A tyrosine on a helix of MsrA, the peptide methionine sulfoxide reductase from Alphaproteobacteria, sits at the center of the site where a 63-residue minibinder is modelled. Every structure and outcome here comes from computation, and none has been measured.

Target: MKYLLIILLLNAPQADVVKANKKLDYAILAGGCFWCVEADFEKLNGVKEAISGYTGGDMNYPTYRNHGKHIEAVKVYFDPKVISYTEILNNYWYNIDPTDSGGQFCDRGNSYKAAIFANNDQLTTARISKEYISKNKPFKSPITVPILKSKKFWVAEEYHQDYYKKNPIRYNYYRKGCRRDAVLRRLWK

Starting binder: FRFLEGMPPKALYRFQVKMLRYMRKKGLITEKQYREVLRKLREKYRSGKISAKDLMDIIAMIP

Folding the sequences together gives this model.
């Protein structure tokens, strides 16, 4: 019984994973500091890569120190056979404070606002996701996160990519000091 | 670390010690490193020179 089950698992799944790693879908999501948003999504099964960047503004070649009205966001690449865009958004809602229109946690201002940047194929699904969470939240305050039409995504400086892996001490100091996880536990109960 | 701006020296010291204890608990620093950083933070506080940058600057300097 046990030995037969192991043989079946080895035969079936391996045939489907032929290294053909074809088409990834993507989502563009802003939830405050992109170090934290990147870390949260890279841990999900079916997410292949999460890239920190700037979007939503008009400035060309934005940088961390000078990006105009761009917002810190993450471009999340995922395998739609493993995780859906709806499931990506479900995880997004529980990892942000969707009642905060002025930033996220300790980070204030336009650069740190929450937003969903949706392309034409994603708009209807994003609206449905927002309606669902609005009806099923454990708090009274309204969801203020806008659904915006996607614009050019500008990849952030390499220093910022995978920051939680490269700089675990500074990352954990920032995330804990900002009280991100503590606020989320209280909000989402 | 803008959220530390305007914090009084005593509160800033207490916050940085709390964060240092957290880093030890998470295994991000060794017990030897913890004791050395704590000693240097105390020196900064007692001299009246503690700043929001001290914890991370001191950690960067220890072996």
């Amino acid at each position: 019984m046990k030995y037969l089950l192991i043989i079946l698992l080895l035969n079936a799944p391996q045939a489907d994973v032929v290294k053909a790693n074809k088409k990834l879908d993507y989502a563009i999501l802003a939830g405050g500091c992109f170090w934290c948003v990147e870390a949260d999504f890279e841990k999900l099964n079916g997410v292949k890569e999460a890239i920190s960047g700037y979007t939503g503004g008009d400035m060309n070649y934005p940088t961390y120190r000078n990006h105009g009205k761009h917002i810190e966001a993450v471009k999340v690449y995922f395998d739609p056979k493993v995780i859906s865009y709806t499931e990506i958004l479900n995880n997004y809602w529980y990892n942000i404070d969707p009642t905060d229109s002025g930033g996220q946690f300790c980070d204030r201002g336009n650069s740190y606002k929450a937003a969903i940047f949706a392309n034409n194929d994603q708009l209807t699904t994003a609206r449905i996701s927002k309606e669902y969470i609005s009806k099923n939240k454990p708090f009274k305050s309204p969801i203020t996160v806008p659904i915006l039409k996607s614009k050019k995504f500008w990849v952030a400086e390499e220093y910022h990519q995978d920051y939680y892996k490269k700089n675990p001490i500074r990352y954990n100091y920032y995330r804990k000091g900002c009280r991100r996880d503590a606020v989320l536990r209280r909000l989402w109960k | 670390f803008r959220f530390l701006e305007g914090m009084p020296p005593k509160a800033l010291y207490r916050f940085q010690v709390k964060m240092l204890r957290y880093m030890r608990k998470k295994g991000l620093i060794t017990e030897k490193q913890y004791r050395e950083v704590l000693r240097k933070l105390r020196e900064k506080y007692r001299s009246g020179k503690i700043s929001a940058k001290d914890l991370m600057d001191i950690i960067a300097m220890i072996p």

That tyrosine is Tyr173, and the binder surrounds it with Phe1, Phe15, Met19, Met23, Leu55 and Met56. The target's nearby Ile169 meets the binder's Met23, Leu28, Met56 and Ile59. Residues numbered above 100 always belong to the target. Each candidate makes substitutions in the template, the best binder so far, and is compared with it.

## Valine at position 3

Q: What does F3V do to the starting binder?

A: It is predicted to weaken binding. Phe3, in the binder's N-terminal loop, rests against the target's Cys106 and Gly177, whereas the valine version cannot be placed reliably. Valine may be too short to cover that patch.

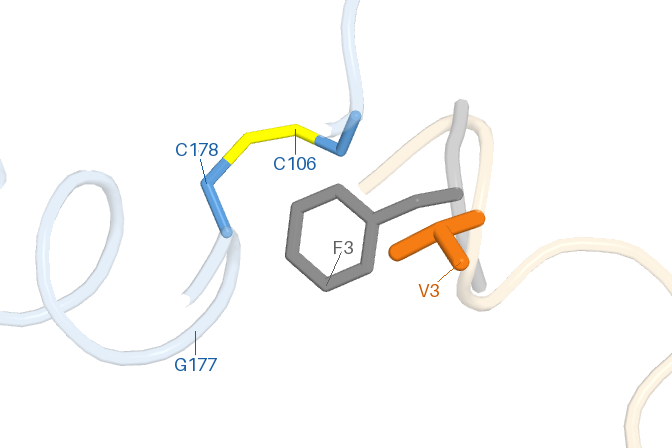
F3V laid onto the earlier pose, with the old side chain gray, the new one orange, and the target's Cys106, Gly177 and Cys178 blue. Throughout, dashed lines are the polar contacts of just the one model drawn; the text follows the consensus of the predictions, so the two can differ.

## Lysine at position 62

Q: How does I62K fare, in the C-terminal loop?

A: The predicted effect is negative. Ile62 has no consistent contact with the target, yet with lysine the model is unsure where the binder sits. The contacts offer no explanation.

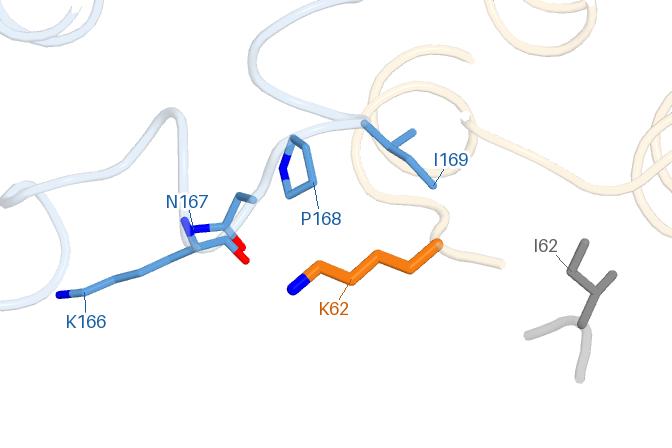
I62K laid onto the earlier pose, near the target's Lys166, Asn167, Pro168 and Ile169.

## Leucine at position 23

Q: What comes of M23L, in the first helix?

A: It is predicted to boost binding greatly, and this candidate becomes the template. Met23 touches both Ile169 and Tyr173, while leucine touches only Ile169. The binder's Tyr22 gains contact with Asn172, and Lys26 loses its hydrogen bond to that residue. Fit probably matters more than reach here: leucine stays hydrophobic but is more compact and less flexible, which may let the helix settle better.

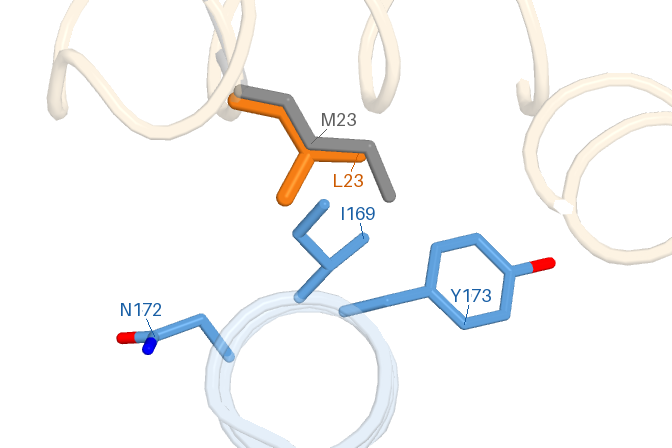
M23L beside the target's Ile169, Asn172 and Tyr173.

## Positions 23 and 56

Q: What happens with L23F/M56H?

A: The pair is predicted to be highly deleterious. Leu23 and Met56 both meet Ile169, and Met56, in the third helix, also reaches Arg170 and Tyr173. With the new rings, no trustworthy complex emerges. Phenylalanine adds bulk and histidine adds polarity, but this candidate cannot separate their effects.

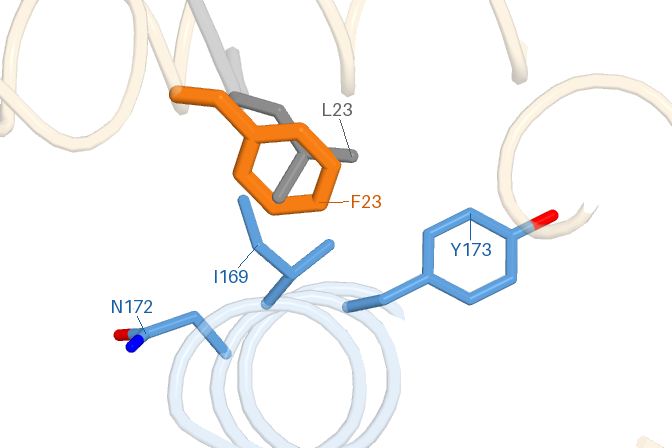
L23F with the target's Ile169, Asn172 and Tyr173.

## Positions 15 and 16

Q: And F15W/Q16E, in the first helix?

A: This candidate is superior by the score and takes over as the template. Phe15 touches Tyr173 and Gly177, while tryptophan keeps only Tyr173. Gln16 grazes Tyr173, and glutamate makes no lasting contact. The N-terminal loop also changes, with Phe1 taking over from Phe3 against Cys106 and Gly177. The broader ring may suit the tyrosine, though neither substitution can be credited alone.

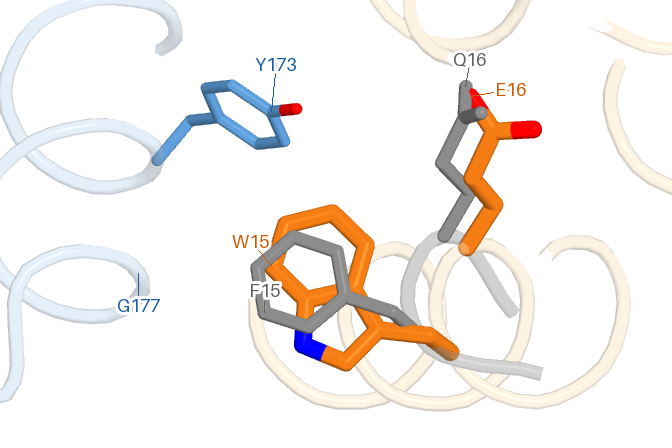
F15W/Q16E near the target's Tyr173 and Gly177.

## Position 3 on the current template

Q: What does F3V do in this setting?

A: It is predicted to be neutral, so the template stands. Phe3 now only brushes Gly177, and valine loses even that. With Phe1 covering the patch, shortening residue 3 probably costs little. The same substitution can have different effects depending on its neighbors.

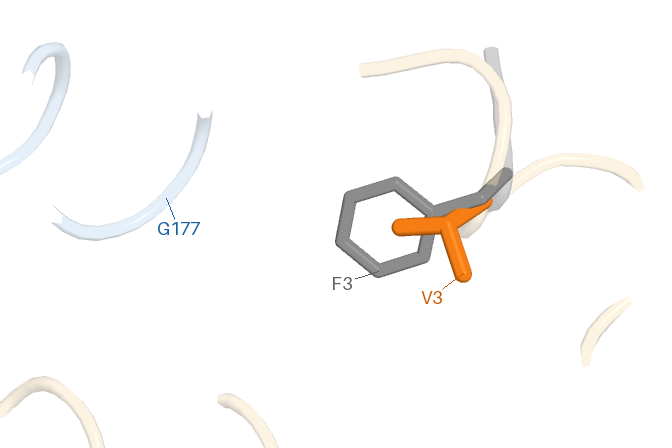
F3V near the target's Gly177.

## Leucine at position 56

Q: How does M56L compare with the template?

A: Predicted binding is about the same, and Met56 stays. Leucine retains Arg170 and Tyr173 but gives up Ile169. That loss appears tolerable, perhaps because other hydrophobic binder residues already surround Ile169.

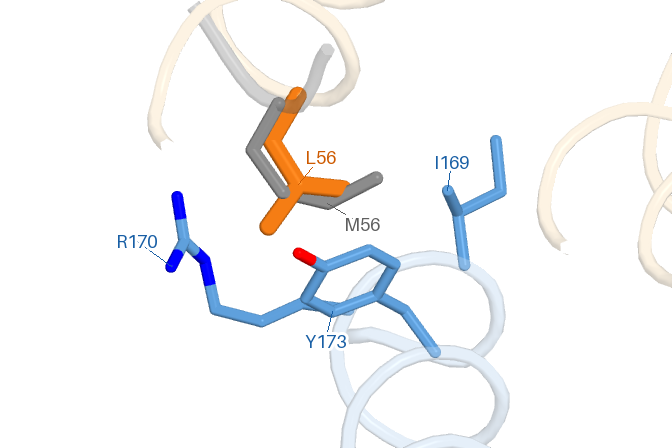
M56L with the target's Ile169, Arg170 and Tyr173.

## Positions 53 and 56

Q: What about K53E/M56L, both in the third helix?

A: Together they are predicted to diminish binding. Leu56 again misses Ile169, and neither lysine nor glutamate at 53 holds a contact with the target. Across the interface, Phe1 loses Cys106, Gly177 and Cys178, while Phe3 returns to Gly177. Since M56L alone is neutral, suspicion falls on the charge reversal or the combination, although the contacts do not show how it would disturb the loop.

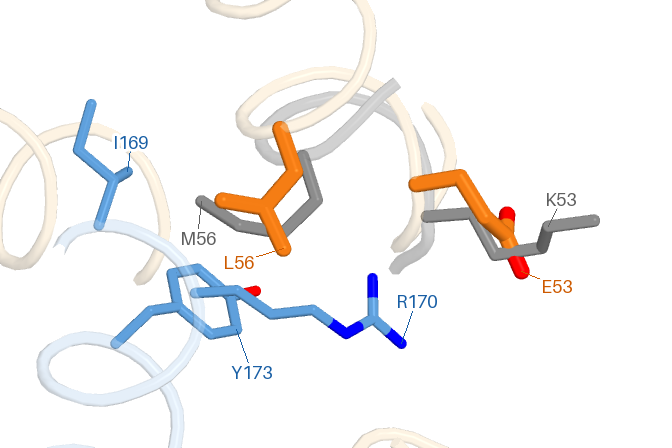
K53E/M56L with the target's Ile169, Arg170 and Tyr173.

## Tyrosine at position 3

Q: What is the effect of F3Y?

A: It is predicted to be beneficial, and it joins the template. Where phenylalanine only skims Gly177, tyrosine lies against both Gly177 and Arg179 and forms a hydrogen bond to the Gly177 backbone. The binder's Met19 loses its own contact with that glycine. Because glycine has no side chain, its backbone is accessible, and the added hydroxyl plausibly anchors a ring that previously did little.

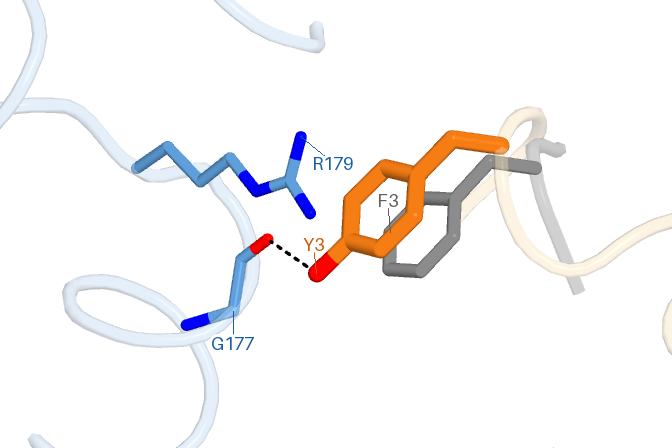
F3Y beside the target's Gly177 and Arg179.

## Valine at position 56

Q: Where does M56V leave the design?

A: Far inferior by the score. Methionine spans Ile169, Arg170 and Tyr173, but with valine the binder's placement becomes uncertain. Since leucine is tolerated, the likely problem is that valine is shorter and branches next to the backbone, which limits its reach and suits a helix less well.

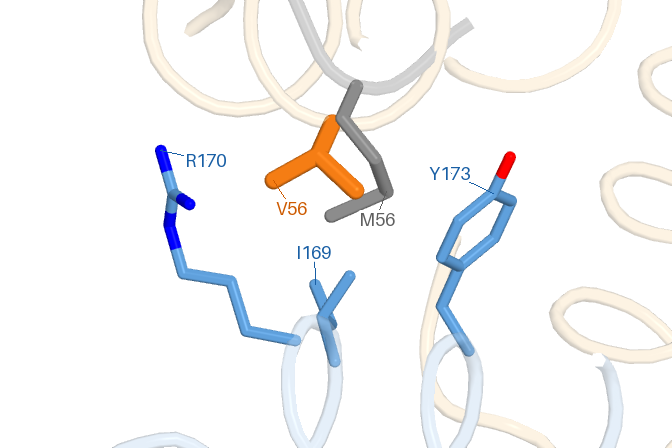
M56V with the target's Ile169, Arg170 and Tyr173.

## Tryptophan at position 22

Q: What does Y22W do in the first helix?

A: The predicted effect is negligible, and Tyr22 is kept. Both rings lie against Asn172 and Lys176. Nearby, the binder's Ile29 replaces Leu28 against Ile169. Either aromatic seems to provide enough surface for the asparagine and the lysine's hydrocarbon chain.

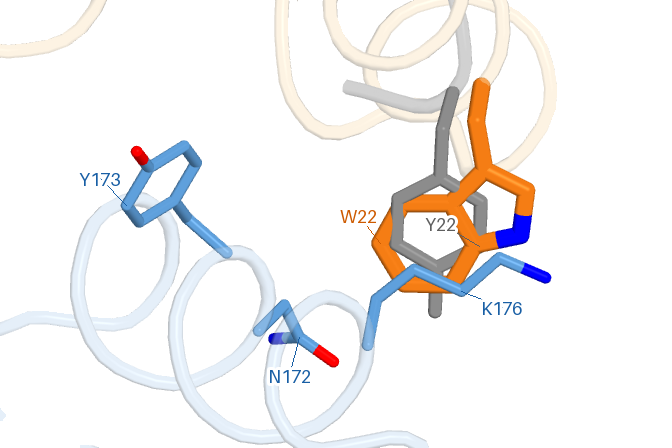
Y22W near the target's Asn172, Tyr173 and Lys176.

## Phenylalanine at position 23

Q: How does L23F fare by itself?

A: It is predicted to weaken binding sharply. Leucine's contact with Ile169 gives way to a complex the model cannot settle. The ring is probably too bulky for this space, and it could account for the earlier L23F/M56H result without any help from histidine.

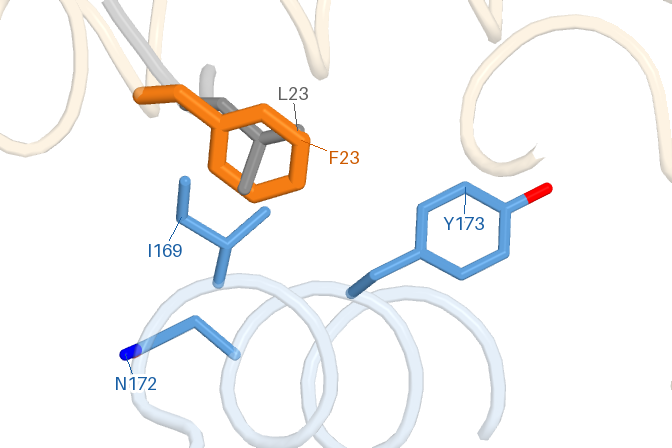
L23F beside the target's Ile169, Asn172 and Tyr173.

## Methionine at position 28

Q: What follows from L28M, in the loop after the first helix?

A: The predicted effect is strongly negative. Leu28 nestles against Pro168, Ile169 and Asn172. With methionine the binder is modelled in another pose, where residue 28 meets Arg127, Ile128 and Glu131. Leucine's branched shape may fit the original site in a way that a flexible, linear chain cannot.

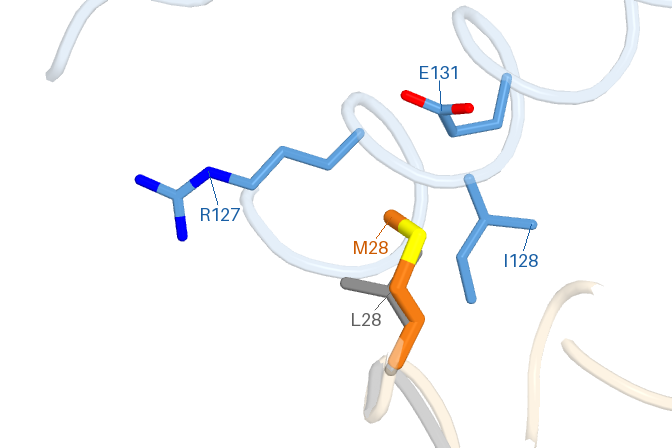
L28M with the old binder laid onto the new pose, near the target's Arg127, Ile128 and Glu131.

## Positions 1 and 22

Q: What happens with F1I/Y22D?

A: The combination is predicted to be severely deleterious. Phe1 touches Cys106, Tyr173, Tyr174, Gly177 and Cys178, while Tyr22 covers Asn172 and Lys176. Without those rings, the model finds no dependable arrangement. Lost aromatic surface is a likely cause, but the blame cannot be divided between the substitutions.

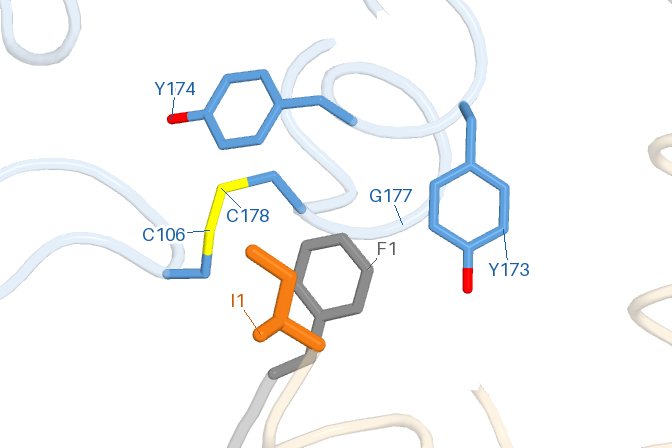
F1I with the target's Cys106, Tyr173, Tyr174, Gly177 and Cys178.

## Glycine at position 22

Q: What does Y22G do?

A: It is predicted to diminish binding greatly. The tyrosine's contacts with Asn172 and Lys176 disappear, glycine makes no stable contact, and the binder adopts a different pose. Given that tryptophan is tolerated, a large side chain seems important here, though glycine may also loosen the helix.

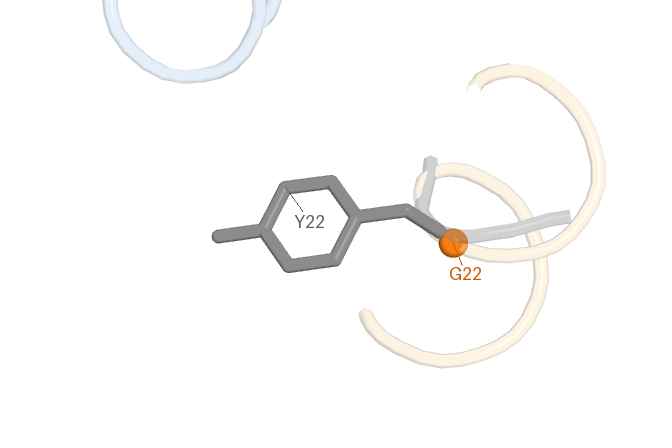
Y22G with the old binder laid onto the new pose, and no target residue close enough to draw.

## What the target wants

The best design carries F3Y/F15W/Q16E/M23L. It is far superior to the start by the score, and its interface is modelled with confidence.

Final binder: FRYLEGMPPKALYRWEVKMLRYLRKKGLITEKQYREVLRKLREKYRSGKISAKDLMDIIAMIP

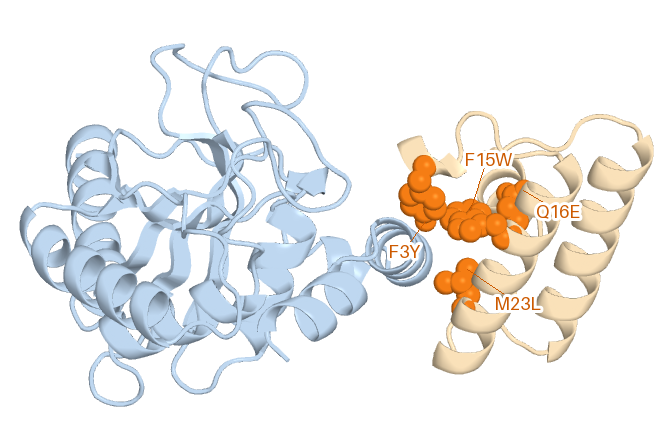
The final complex, with the target pale blue, the binder pale orange, and side chains that differ from the start as orange spheres.

The predictions favor a mostly hydrophobic face around the target's Tyr173 and Ile169. The binder's Phe1, Trp15, Met19, Leu55 and Met56 enclose the tyrosine, while Leu23, Leu28, Met56 and Ile59 gather around the isoleucine. Shape matters: leucine is preferred at 23 and 28, and methionine or leucine serves at 56.

Toward the edges, the predictions favor aromatics: tyrosine or tryptophan at 22 against Asn172 and Lys176, and tyrosine at 3 for its hydrogen bond to the Gly177 backbone. Phe1 and the Trp15/Glu16 pair are worth keeping, though their individual contributions are untested.

The predictions argue against phenylalanine at 23, methionine at 28, valine at 56 and glycine at 22. They also suggest caution with charge changes such as I62K and perhaps K53E, even where the residue has no regular contact with the target.